The surface we are looking at belongs to a helix-turn-helix transcriptional regulator from Acinetobacter, a family of proteins that typically bind DNA. The binder, an antibody Fv with one heavy-chain and one light-chain variable domain, covers parts of several helices and the loops beside them. This surface is mixed: basic and acidic side chains sit close together, and near them lie a methionine and a tryptophan-tyrosine pair. Everything I describe, structures and outcomes alike, is computed by a structure prediction model, and none of it has been tested at the bench.

The target sequence, which may be one domain of the protein, is: MTYKDEFFPLEGTLFLEKCAALIKEERLSRKLRQQDICEMVNISLSTFKRLEQASPKVELGSFIKVLWYLNILDDISKVLPTPNKDIDSQRVRLKKISWEDF
The starting antibody, heavy chain and then light chain, is: VH: DVQLQESGPSLVKPSQTLSLTCSVTGDSVTSRKWSWIRKFPGNRLEYMGYVDDDGDTDYNPSLKSRISITRDTSKNQYYLDLNSVTTEDTATYYCANWSLEYWGQGTLVTVSA VL: DIVLTQSPATLSVTPGNSVSLSCRASQSKPNFIHWYQQKSHESPRLLIKFTNQLESGIPSRFSGSGSGTDFTLSINSVETEDFGMYFCQQYNGAHATFGGGTKLEIK

Predicted starting complex, target first:
Amino acid sequence: MTYKDEFFPLEGTLFLEKCAALIKEERLSRKLRQQDICEMVNISLSTFKRLEQASPKVELGSFIKVLWYLNILDDISKVLPTPNKDIDSQRVRLKKISWEDF
Amino acid sequence: DVQLQESGPSLVKPSQTLSLTCSVTGDSVTSRKWSWIRKFPGNRLEYMGYVDDDGDTDYNPSLKSRISITRDTSKNQYYLDLNSVTTEDTATYYCANWSLEYWGQGTLVTVSA
Amino acid sequence: DIVLTQSPATLSVTPGNSVSLSCRASQSKPNFIHWYQQKSHESPRLLIKFTNQLESGIPSRFSGSGSGTDFTLSINSVETEDFGMYFCQQYNGAHATFGGGTKLEIK
Repeated sequence: MTYKDEFFPLEGTLFLEKCAALIKEERLSRKLRQQDICEMVNISLSTFKRLEQASPKVELGSFIKVLWYLNILDDISKVLPTPNKDIDSQRVRLKKISWEDF
Repeated sequence: DVQLQESGPSLVKPSQTLSLTCSVTGDSVTSRKWSWIRKFPGNRLEYMGYVDDDGDTDYNPSLKSRISITRDTSKNQYYLDLNSVTTEDTATYYCANWSLEYWGQGTLVTVSA
Repeated sequence: DIVLTQSPATLSVTPGNSVSLSCRASQSKPNFIHWYQQKSHESPRLLIKFTNQLESGIPSRFSGSGSGTDFTLSINSVETEDFGMYFCQQYNGAHATFGGGTKLEIK
């Protein structure tokens, strides 16, 4: 008996569906079977099938390796902004509340 | 382990068809894509094409009018036919799987009158 | 068309010294290459996949680096069994493309 799925945002689902479509399109345009890519990047066929089914449960490293092999990862990386915000602290701390404040 | 071995004639006359056999052991010819590659005098390697697990082929465009790659699943072999050869087809011919991990030992074919 | 340019064409080295072999791709997709060694009268042997992943059984004196269009095979402390031809390789779709090779020879 499978447990109920936890929350997953709709925008995440749509993103994974687009990635799956791009993976399949690029694979087929190169005349590759799923198992050809699996052999090259050392992942299981069941994992690859879940990637093309847009599963949110695929291990992140496997997802990245397939995107990388098919040259999709660079296109995604180019749209990410460069981190450049000035941050006053390396972590967020809870304020201590002293009894004098009450 | 997968092993491949080429066989066929070492001498072919111009205008004839060069025909080679690759015998596969340790795996089925229907389980992978299987390739032919050749190395010319002067050490240039050229990828010739493959046959896939469904028997479909994809050939180097420079050879497309002359090349045929076929297989015999009952003998676990695949084949290269190169039509209308010239002295420029003199090379060492290799069979290999598509990922180029497993290579045959190579067979030198000389095209000479 | 993808073209892989290897340099130098010939590299003479005394055993014990280190060398680097260059492979330049005409395009940045794919952004990785594979390296093969071929000794006289032998088949090509895969050394390195995906630019920098050493194959099982290959000595650790071999390493690979690079990205984009510029790739390097390094041999630290060359041994006599290392002399021969070295080829880089990429896939153009499902077809392999090879560099012109670098001959590593004894000085």

I number residues sequentially along each chain as shown. On the target, keep in mind Arg30, Lys31, Leu32, Arg33, Gln35, Asp36, Glu39, Met40, Trp68, Tyr69 and Asn71. Each variant is built on the best design so far, which I call the reference. At first that is the starting antibody, and the model cannot place it on the target with any certainty.

We begin in the third light-chain loop, with histidine in place of light-chain Asn92. Since the starting placement is uncertain, we cannot say what the asparagine touches. With this mutation assessed, the binder is predicted to outperform the reference, and it becomes the new reference. Its placement is now clear enough to read, yet His92 itself makes no lasting contact with the target, so the contacts do not explain the gain.

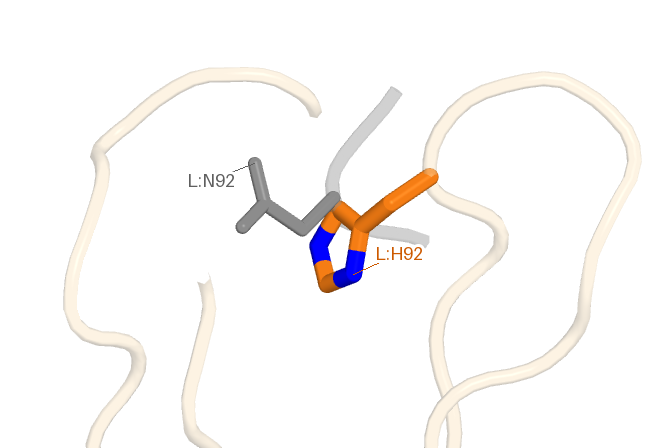
Histidine in place of light-chain Asn92, with the old side chain in gray and the new one in orange; no target residue is close enough to be drawn. The close-ups each come from a single predicted structure, whose polar contacts are dashed; a bond that most other predictions lack is treated as absent in the text.

Next, the third heavy-chain loop: tyrosine in place of heavy-chain Trp98. The tryptophan lies against the target's Asp36 and Met40. In this variant, recognition of the target is predicted to be poorer than in the reference, which stays. The model no longer settles on a placement, so there are no new contacts to read. Perhaps the smaller, more polar tyrosine covers Met40 less well.

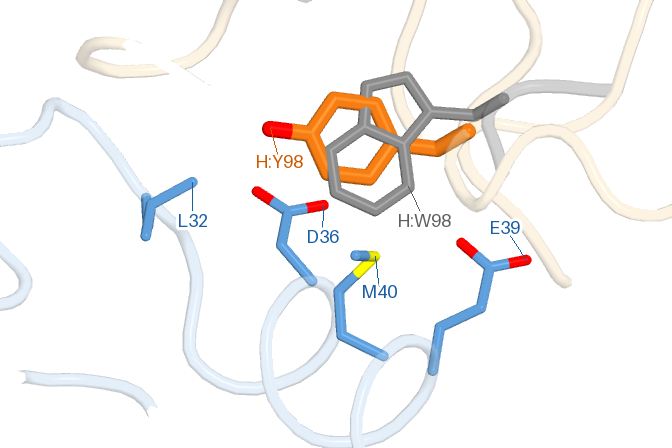
Tyrosine in place of heavy-chain Trp98, near target residues Leu32, Asp36, Glu39 and Met40.

Now two mutations together: glutamine in place of heavy-chain Arg32, which only grazes the target's Glu39, and glycine in place of light-chain Tyr91, which rests on Met40. The pair is likely a serious setback, and the reference stays. The placement is again unreliable. Glycine has no side chain to lay on Met40, which may matter, but the two changes cannot be separated.

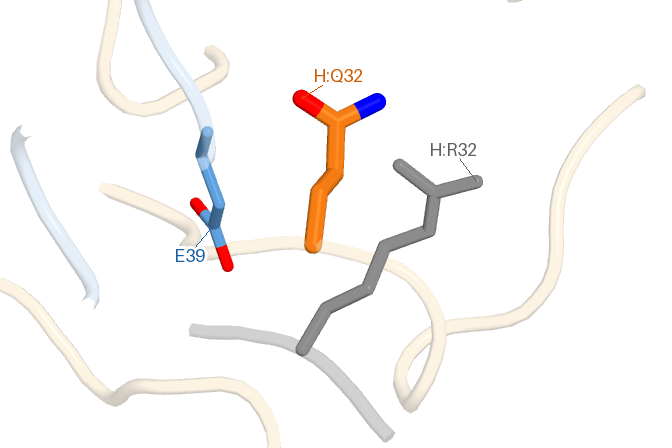
Glutamine in place of heavy-chain Arg32, near target residue Glu39.

Another pair: leucine in place of heavy-chain Asp54, which forms a salt bridge with the target's Arg33, and arginine in place of light-chain Phe50, which covers Met40, Trp68 and Tyr69. As a variant of the reference, this is predicted to be a weaker binder, so the reference stays. No trustworthy contacts remain. Leucine cannot pair with Arg33, and arginine brings charge to a largely hydrophobic patch; either could contribute.

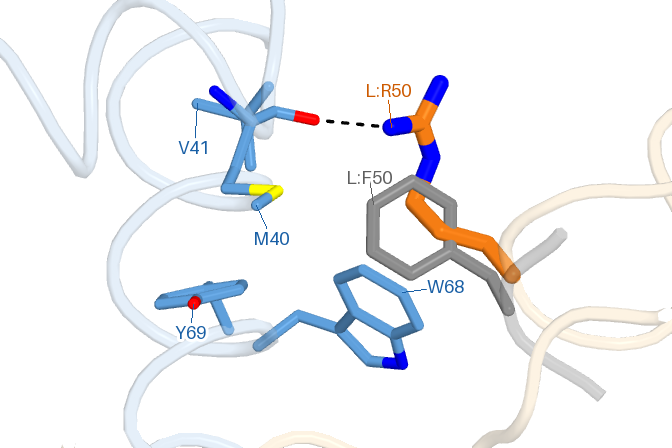
Arginine in place of light-chain Phe50, near target residues Met40, Val41, Trp68 and Tyr69.

Staying on the light chain, we put leucine in place of Phe32, which packs against the target's Trp68 and Tyr69, and glutamate in place of Tyr91, which rests on Met40. With both applied, binding is presumably maintained, about level with the reference, which is kept. Leu32 still packs on Trp68 and Tyr69, while Glu91 makes only slight contact with Met40 and Tyr69. Light-chain Ala94 also gains a backbone-to-backbone hydrogen bond with the target's Arg30. Leucine is still hydrophobic, which probably helps it stand in for phenylalanine here.

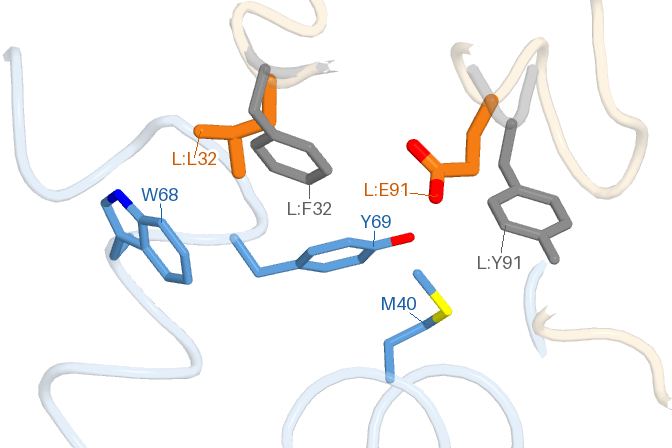
Leucine in place of light-chain Phe32 and glutamate in place of light-chain Tyr91, near target residues Met40, Trp68 and Tyr69.

The next variant carries asparagine in place of heavy-chain Ser99, which lightly touches the target's Glu39 and Met40, and glutamate in place of light-chain Phe50, the residue over Met40, Trp68 and Tyr69. Assessed together, they leave the binder predicted to underperform the reference by a wide margin, and the reference stays. The placement is lost. A negative charge suits that hydrophobic patch poorly, a plausible cause, though the asparagine may share in it.

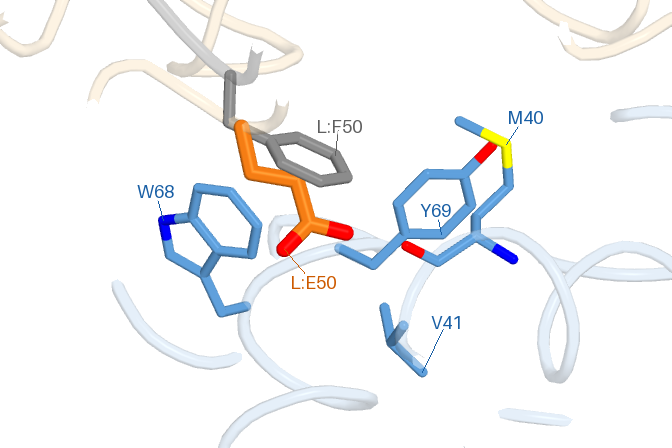
Glutamate in place of light-chain Phe50, near target residues Met40, Val41, Trp68 and Tyr69.

Here is a single mutation in the first heavy-chain loop: leucine in place of heavy-chain Lys33. The lysine packs on the target's Asp36 and forms a salt bridge with it. In this variant, recognition of the target is predicted to be much poorer than in the reference, which stays. The model gives no dependable placement. Leucine has no charge to offer Asp36, and in this setting that is the likely cost.

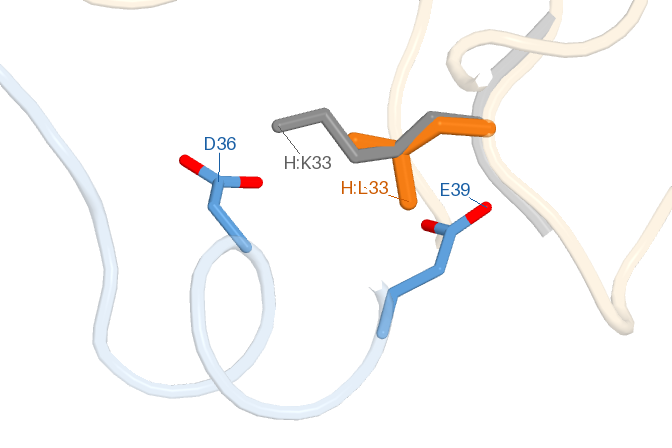
Leucine in place of heavy-chain Lys33, laid onto the earlier design's placement, near target residues Asp36 and Glu39.

Two heavy-chain mutations follow: asparagine in place of Asp53, which forms a salt bridge with the target's Arg33, and phenylalanine in place of Ser99, which brushes Glu39 and Met40. This pair is likely a setback, and the reference is unchanged. No contacts can be read with confidence. Asparagine lacks the charge that pairs with Arg33, and phenylalanine is far bulkier than serine; we cannot tell which matters more.

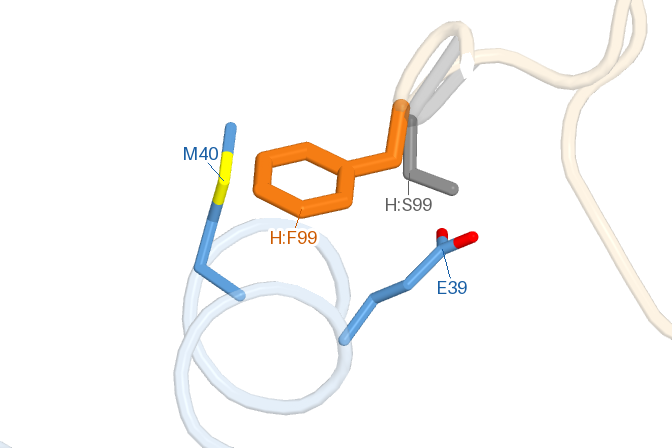
Phenylalanine in place of heavy-chain Ser99, near target residues Glu39 and Met40.

Now leucine in place of heavy-chain Lys33, the partner of the target's Asp36, together with arginine in place of light-chain Lys29, which packs on Asn71. As a variant of the reference, this is predicted to be a much weaker binder, and the reference stays. The placement is uncertain once more. The leucine alone gives a similarly large loss, so it may account for most of this one; arginine at least keeps the positive charge at position 29.

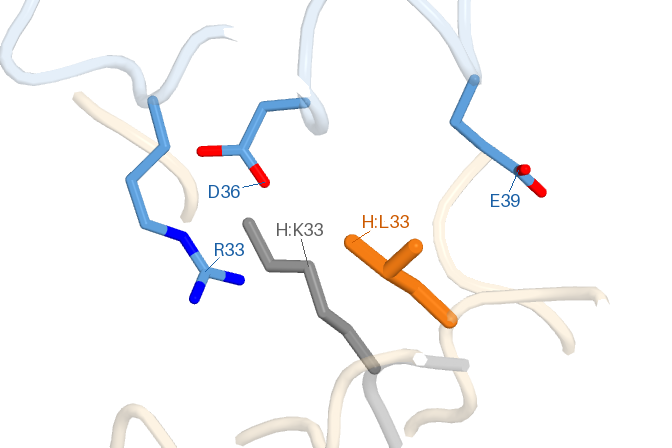
Leucine in place of heavy-chain Lys33, near target residues Arg33, Asp36 and Glu39.

Back to the light chain, with valine in place of Phe32, the residue packed on the target's Trp68 and Tyr69. With this mutation applied, binding is presumably much reduced, and the reference stays. The model finds no firm placement. Valine is hydrophobic too, but it is smaller than either phenylalanine or leucine, and may cover too little of that aromatic pair.

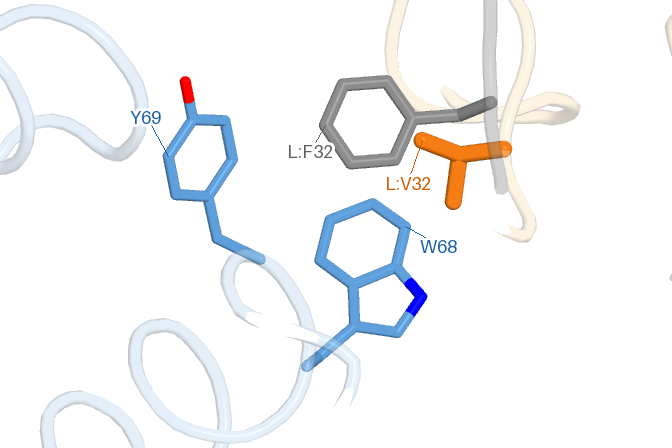
Valine in place of light-chain Phe32, near target residues Trp68 and Tyr69.

A small change next: alanine in place of light-chain Gly93, which barely meets the target's Arg30 and Leu32. Assessed this way, the binder is predicted to perform like the reference, which is kept. Ala93 now packs on Lys31, and heavy-chain Asp53 gains a hydrogen bond to Gln35. Alanine adds only a methyl group, so a small effect is unsurprising.

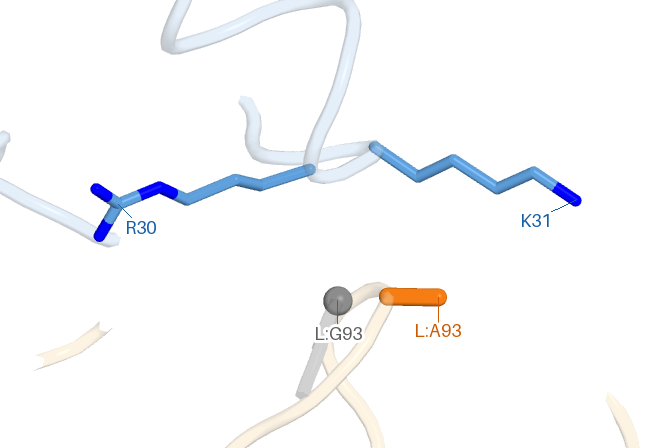
Alanine in place of light-chain Gly93, near target residues Arg30 and Lys31.

Two light-chain mutations again: leucine in place of Phe32, which packs on the target's Trp68 and Tyr69, and aspartate in place of Phe50, which covers those two and Met40. In this variant, recognition of the target is predicted to be far poorer than in the reference, which stays. No reliable contacts survive. Leucine at 32 holds up beside glutamate at 91, so suspicion falls on the charged aspartate, without proof.

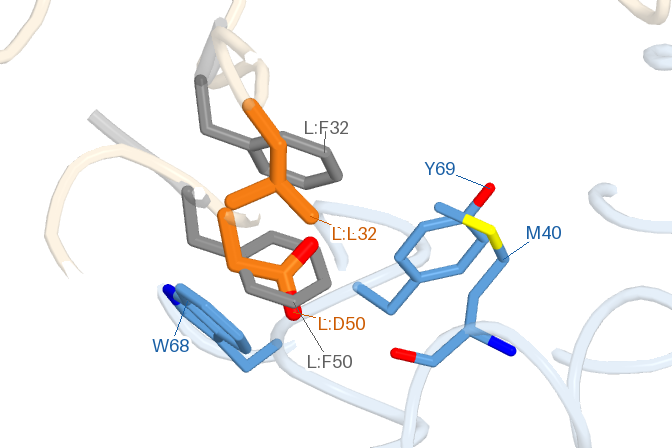
Leucine in place of light-chain Phe32 and aspartate in place of light-chain Phe50, near target residues Met40, Trp68 and Tyr69.

Consider histidine in place of light-chain Tyr91, the tyrosine resting on the target's Met40. On its own, this is likely a large improvement, and the variant becomes the reference. His91 touches Met40 and Tyr69 only lightly. Elsewhere, the backbone of heavy-chain Ser99 hydrogen-bonds to Glu39, and light-chain His92 now packs on Arg30. The gain may come from these shifts rather than from 91 itself; the contacts do not settle it.

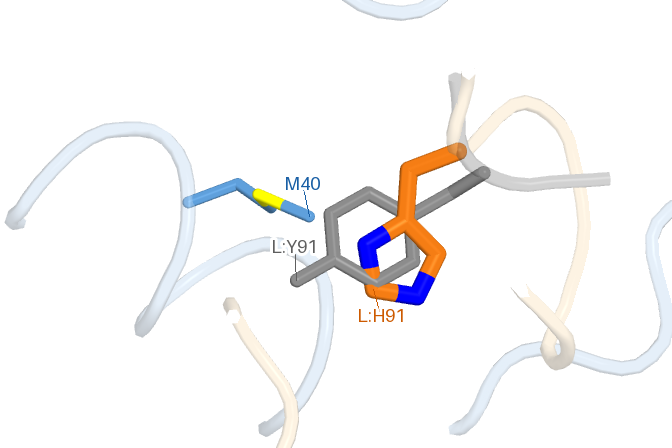
Histidine in place of light-chain Tyr91, near target residue Met40.

On this new reference, we return to tyrosine in place of heavy-chain Trp98, which here packs on the target's Leu32, Asp36 and Met40. As a variant of the reference, it is predicted to be a weaker binder, and the reference stays. Tyr98 keeps Asp36 and Met40 but loses Leu32. Heavy-chain Asp53 and Asp54 lose their salt bridges with Arg33, and Asn97 its hydrogen bond to Glu39; the backbone of Lys33 gains one to Glu39. The lost charge pairs probably outweigh that gain.

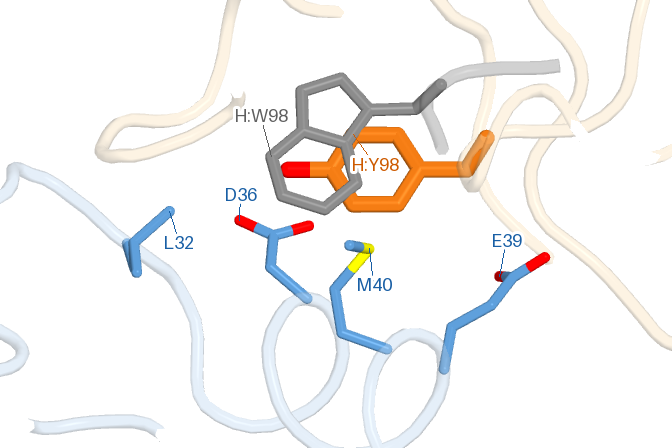
Tyrosine in place of heavy-chain Trp98, on the updated reference, near target residues Leu32, Asp36, Glu39 and Met40.

The same tyrosine in place of heavy-chain Trp98 now comes with threonine in place of heavy-chain Asp53, the salt-bridge partner of the target's Arg33. The tryptophan's contacts are as before. With both applied, binding is presumably maintained, and the reference is kept. Thr53 hydrogen-bonds to Gln35, Tyr98 packs on Asp36, Glu39 and Met40, and Lys33 packs on Gln35 and Glu39, its backbone hydrogen-bonding to Glu39. Asn97 and Ser99 lose their hydrogen bonds to Glu39. Threonine seems to offset the tyrosine's cost, perhaps through its polar contact with Gln35.

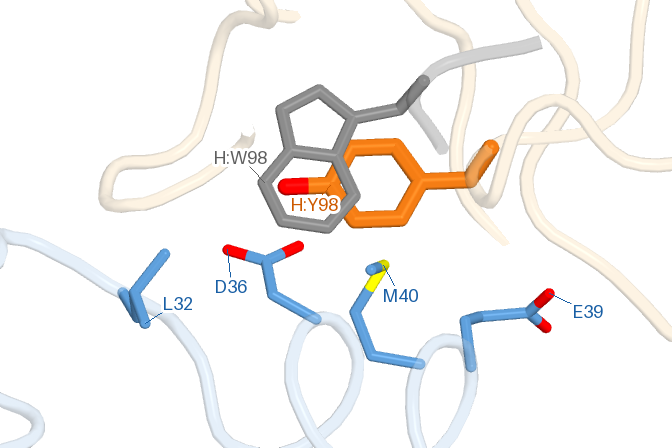
Tyrosine in place of heavy-chain Trp98, in the variant that also carries threonine at heavy-chain 53, near target residues Leu32, Asp36, Glu39 and Met40.

Finally, tyrosine in place of heavy-chain Trp98 is joined by leucine in place of heavy-chain Lys33, which forms the salt bridge with the target's Asp36. The tryptophan again starts on Leu32, Asp36 and Met40. Assessed together, they give a binder predicted to outperform the reference, and it takes over that role. Leu33 packs on Gln35 and Glu39, and Tyr98 on Asp36, Glu39 and Met40. Heavy-chain Arg32 now packs on Glu39, and Tyr50 packs on Arg33 and hydrogen-bonds to it. Gone are the salt bridges from Asp53 and Asp54 to Arg33, and Asn97's hydrogen bond to Glu39. Perhaps the smaller tyrosine makes room for leucine; in any case, the benefit belongs to the pair.

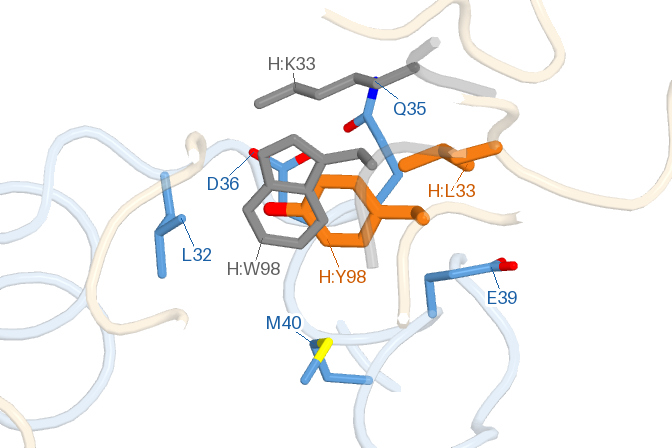
Tyrosine in place of heavy-chain Trp98 and leucine in place of heavy-chain Lys33, near target residues Leu32, Gln35, Asp36, Glu39 and Met40.

That last variant is the best overall, predicted to be far better than the starting antibody, with a placement the model is confident in. It carries leucine at heavy-chain 33, tyrosine at heavy-chain 98, and histidine at light-chain 91 and 92: VH: DVQLQESGPSLVKPSQTLSLTCSVTGDSVTSRLWSWIRKFPGNRLEYMGYVDDDGDTDYNPSLKSRISITRDTSKNQYYLDLNSVTTEDTATYYCANYSLEYWGQGTLVTVSA VL: DIVLTQSPATLSVTPGNSVSLSCRASQSKPNFIHWYQQKSHESPRLLIKFTNQLESGIPSRFSGSGSGTDFTLSINSVETEDFGMYFCQQHHGAHATFGGGTKLEIK

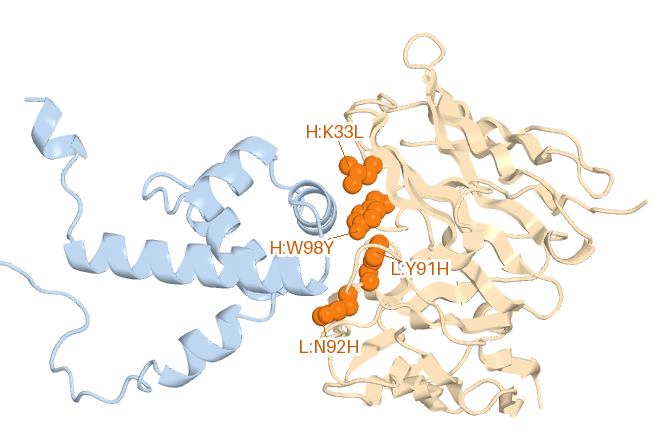
The whole final complex, with the target in pale blue, the binder in pale orange, and the side chains that differ from the start as orange spheres.

So what does this target want from a binder? Over Met40, Trp68 and Tyr69, the predictions favor hydrophobic light-chain residues. Phenylalanine at 50 is the safest choice: every variant with a charge there is predicted to lose, though always alongside a second mutation. At 32, phenylalanine works, leucine can be tolerated, and valine looks too small. Nearby, light-chain Asn31 hydrogen-bonds to the backbone of Tyr69 and packs on Asn71. At light-chain 91, histidine is favored, resting on Met40 while its backbone hydrogen-bonds to Tyr69; glycine is a risk, though tested only in a pair. His92 packs on Arg30.

Arg33 wants a negative partner. In the final design that is heavy-chain Asp52, which also hydrogen-bonds to Gln35, with Tyr50 hydrogen-bonding to Arg33 and Asp36. The salt bridges from 53 and 54 appear dispensable once this arrangement forms. Around Asp36, Glu39 and Met40, heavy-chain 33 and 98 are best chosen together: leucine with tyrosine is favored, while lysine with tryptophan is the sounder pairing if only one would change. Ser99 also packs on Met40, and neither larger replacement there helped, though each came with another mutation. Above all, the predictions advise against putting charge on the hydrophobic patch, and against judging 33 or 98 alone.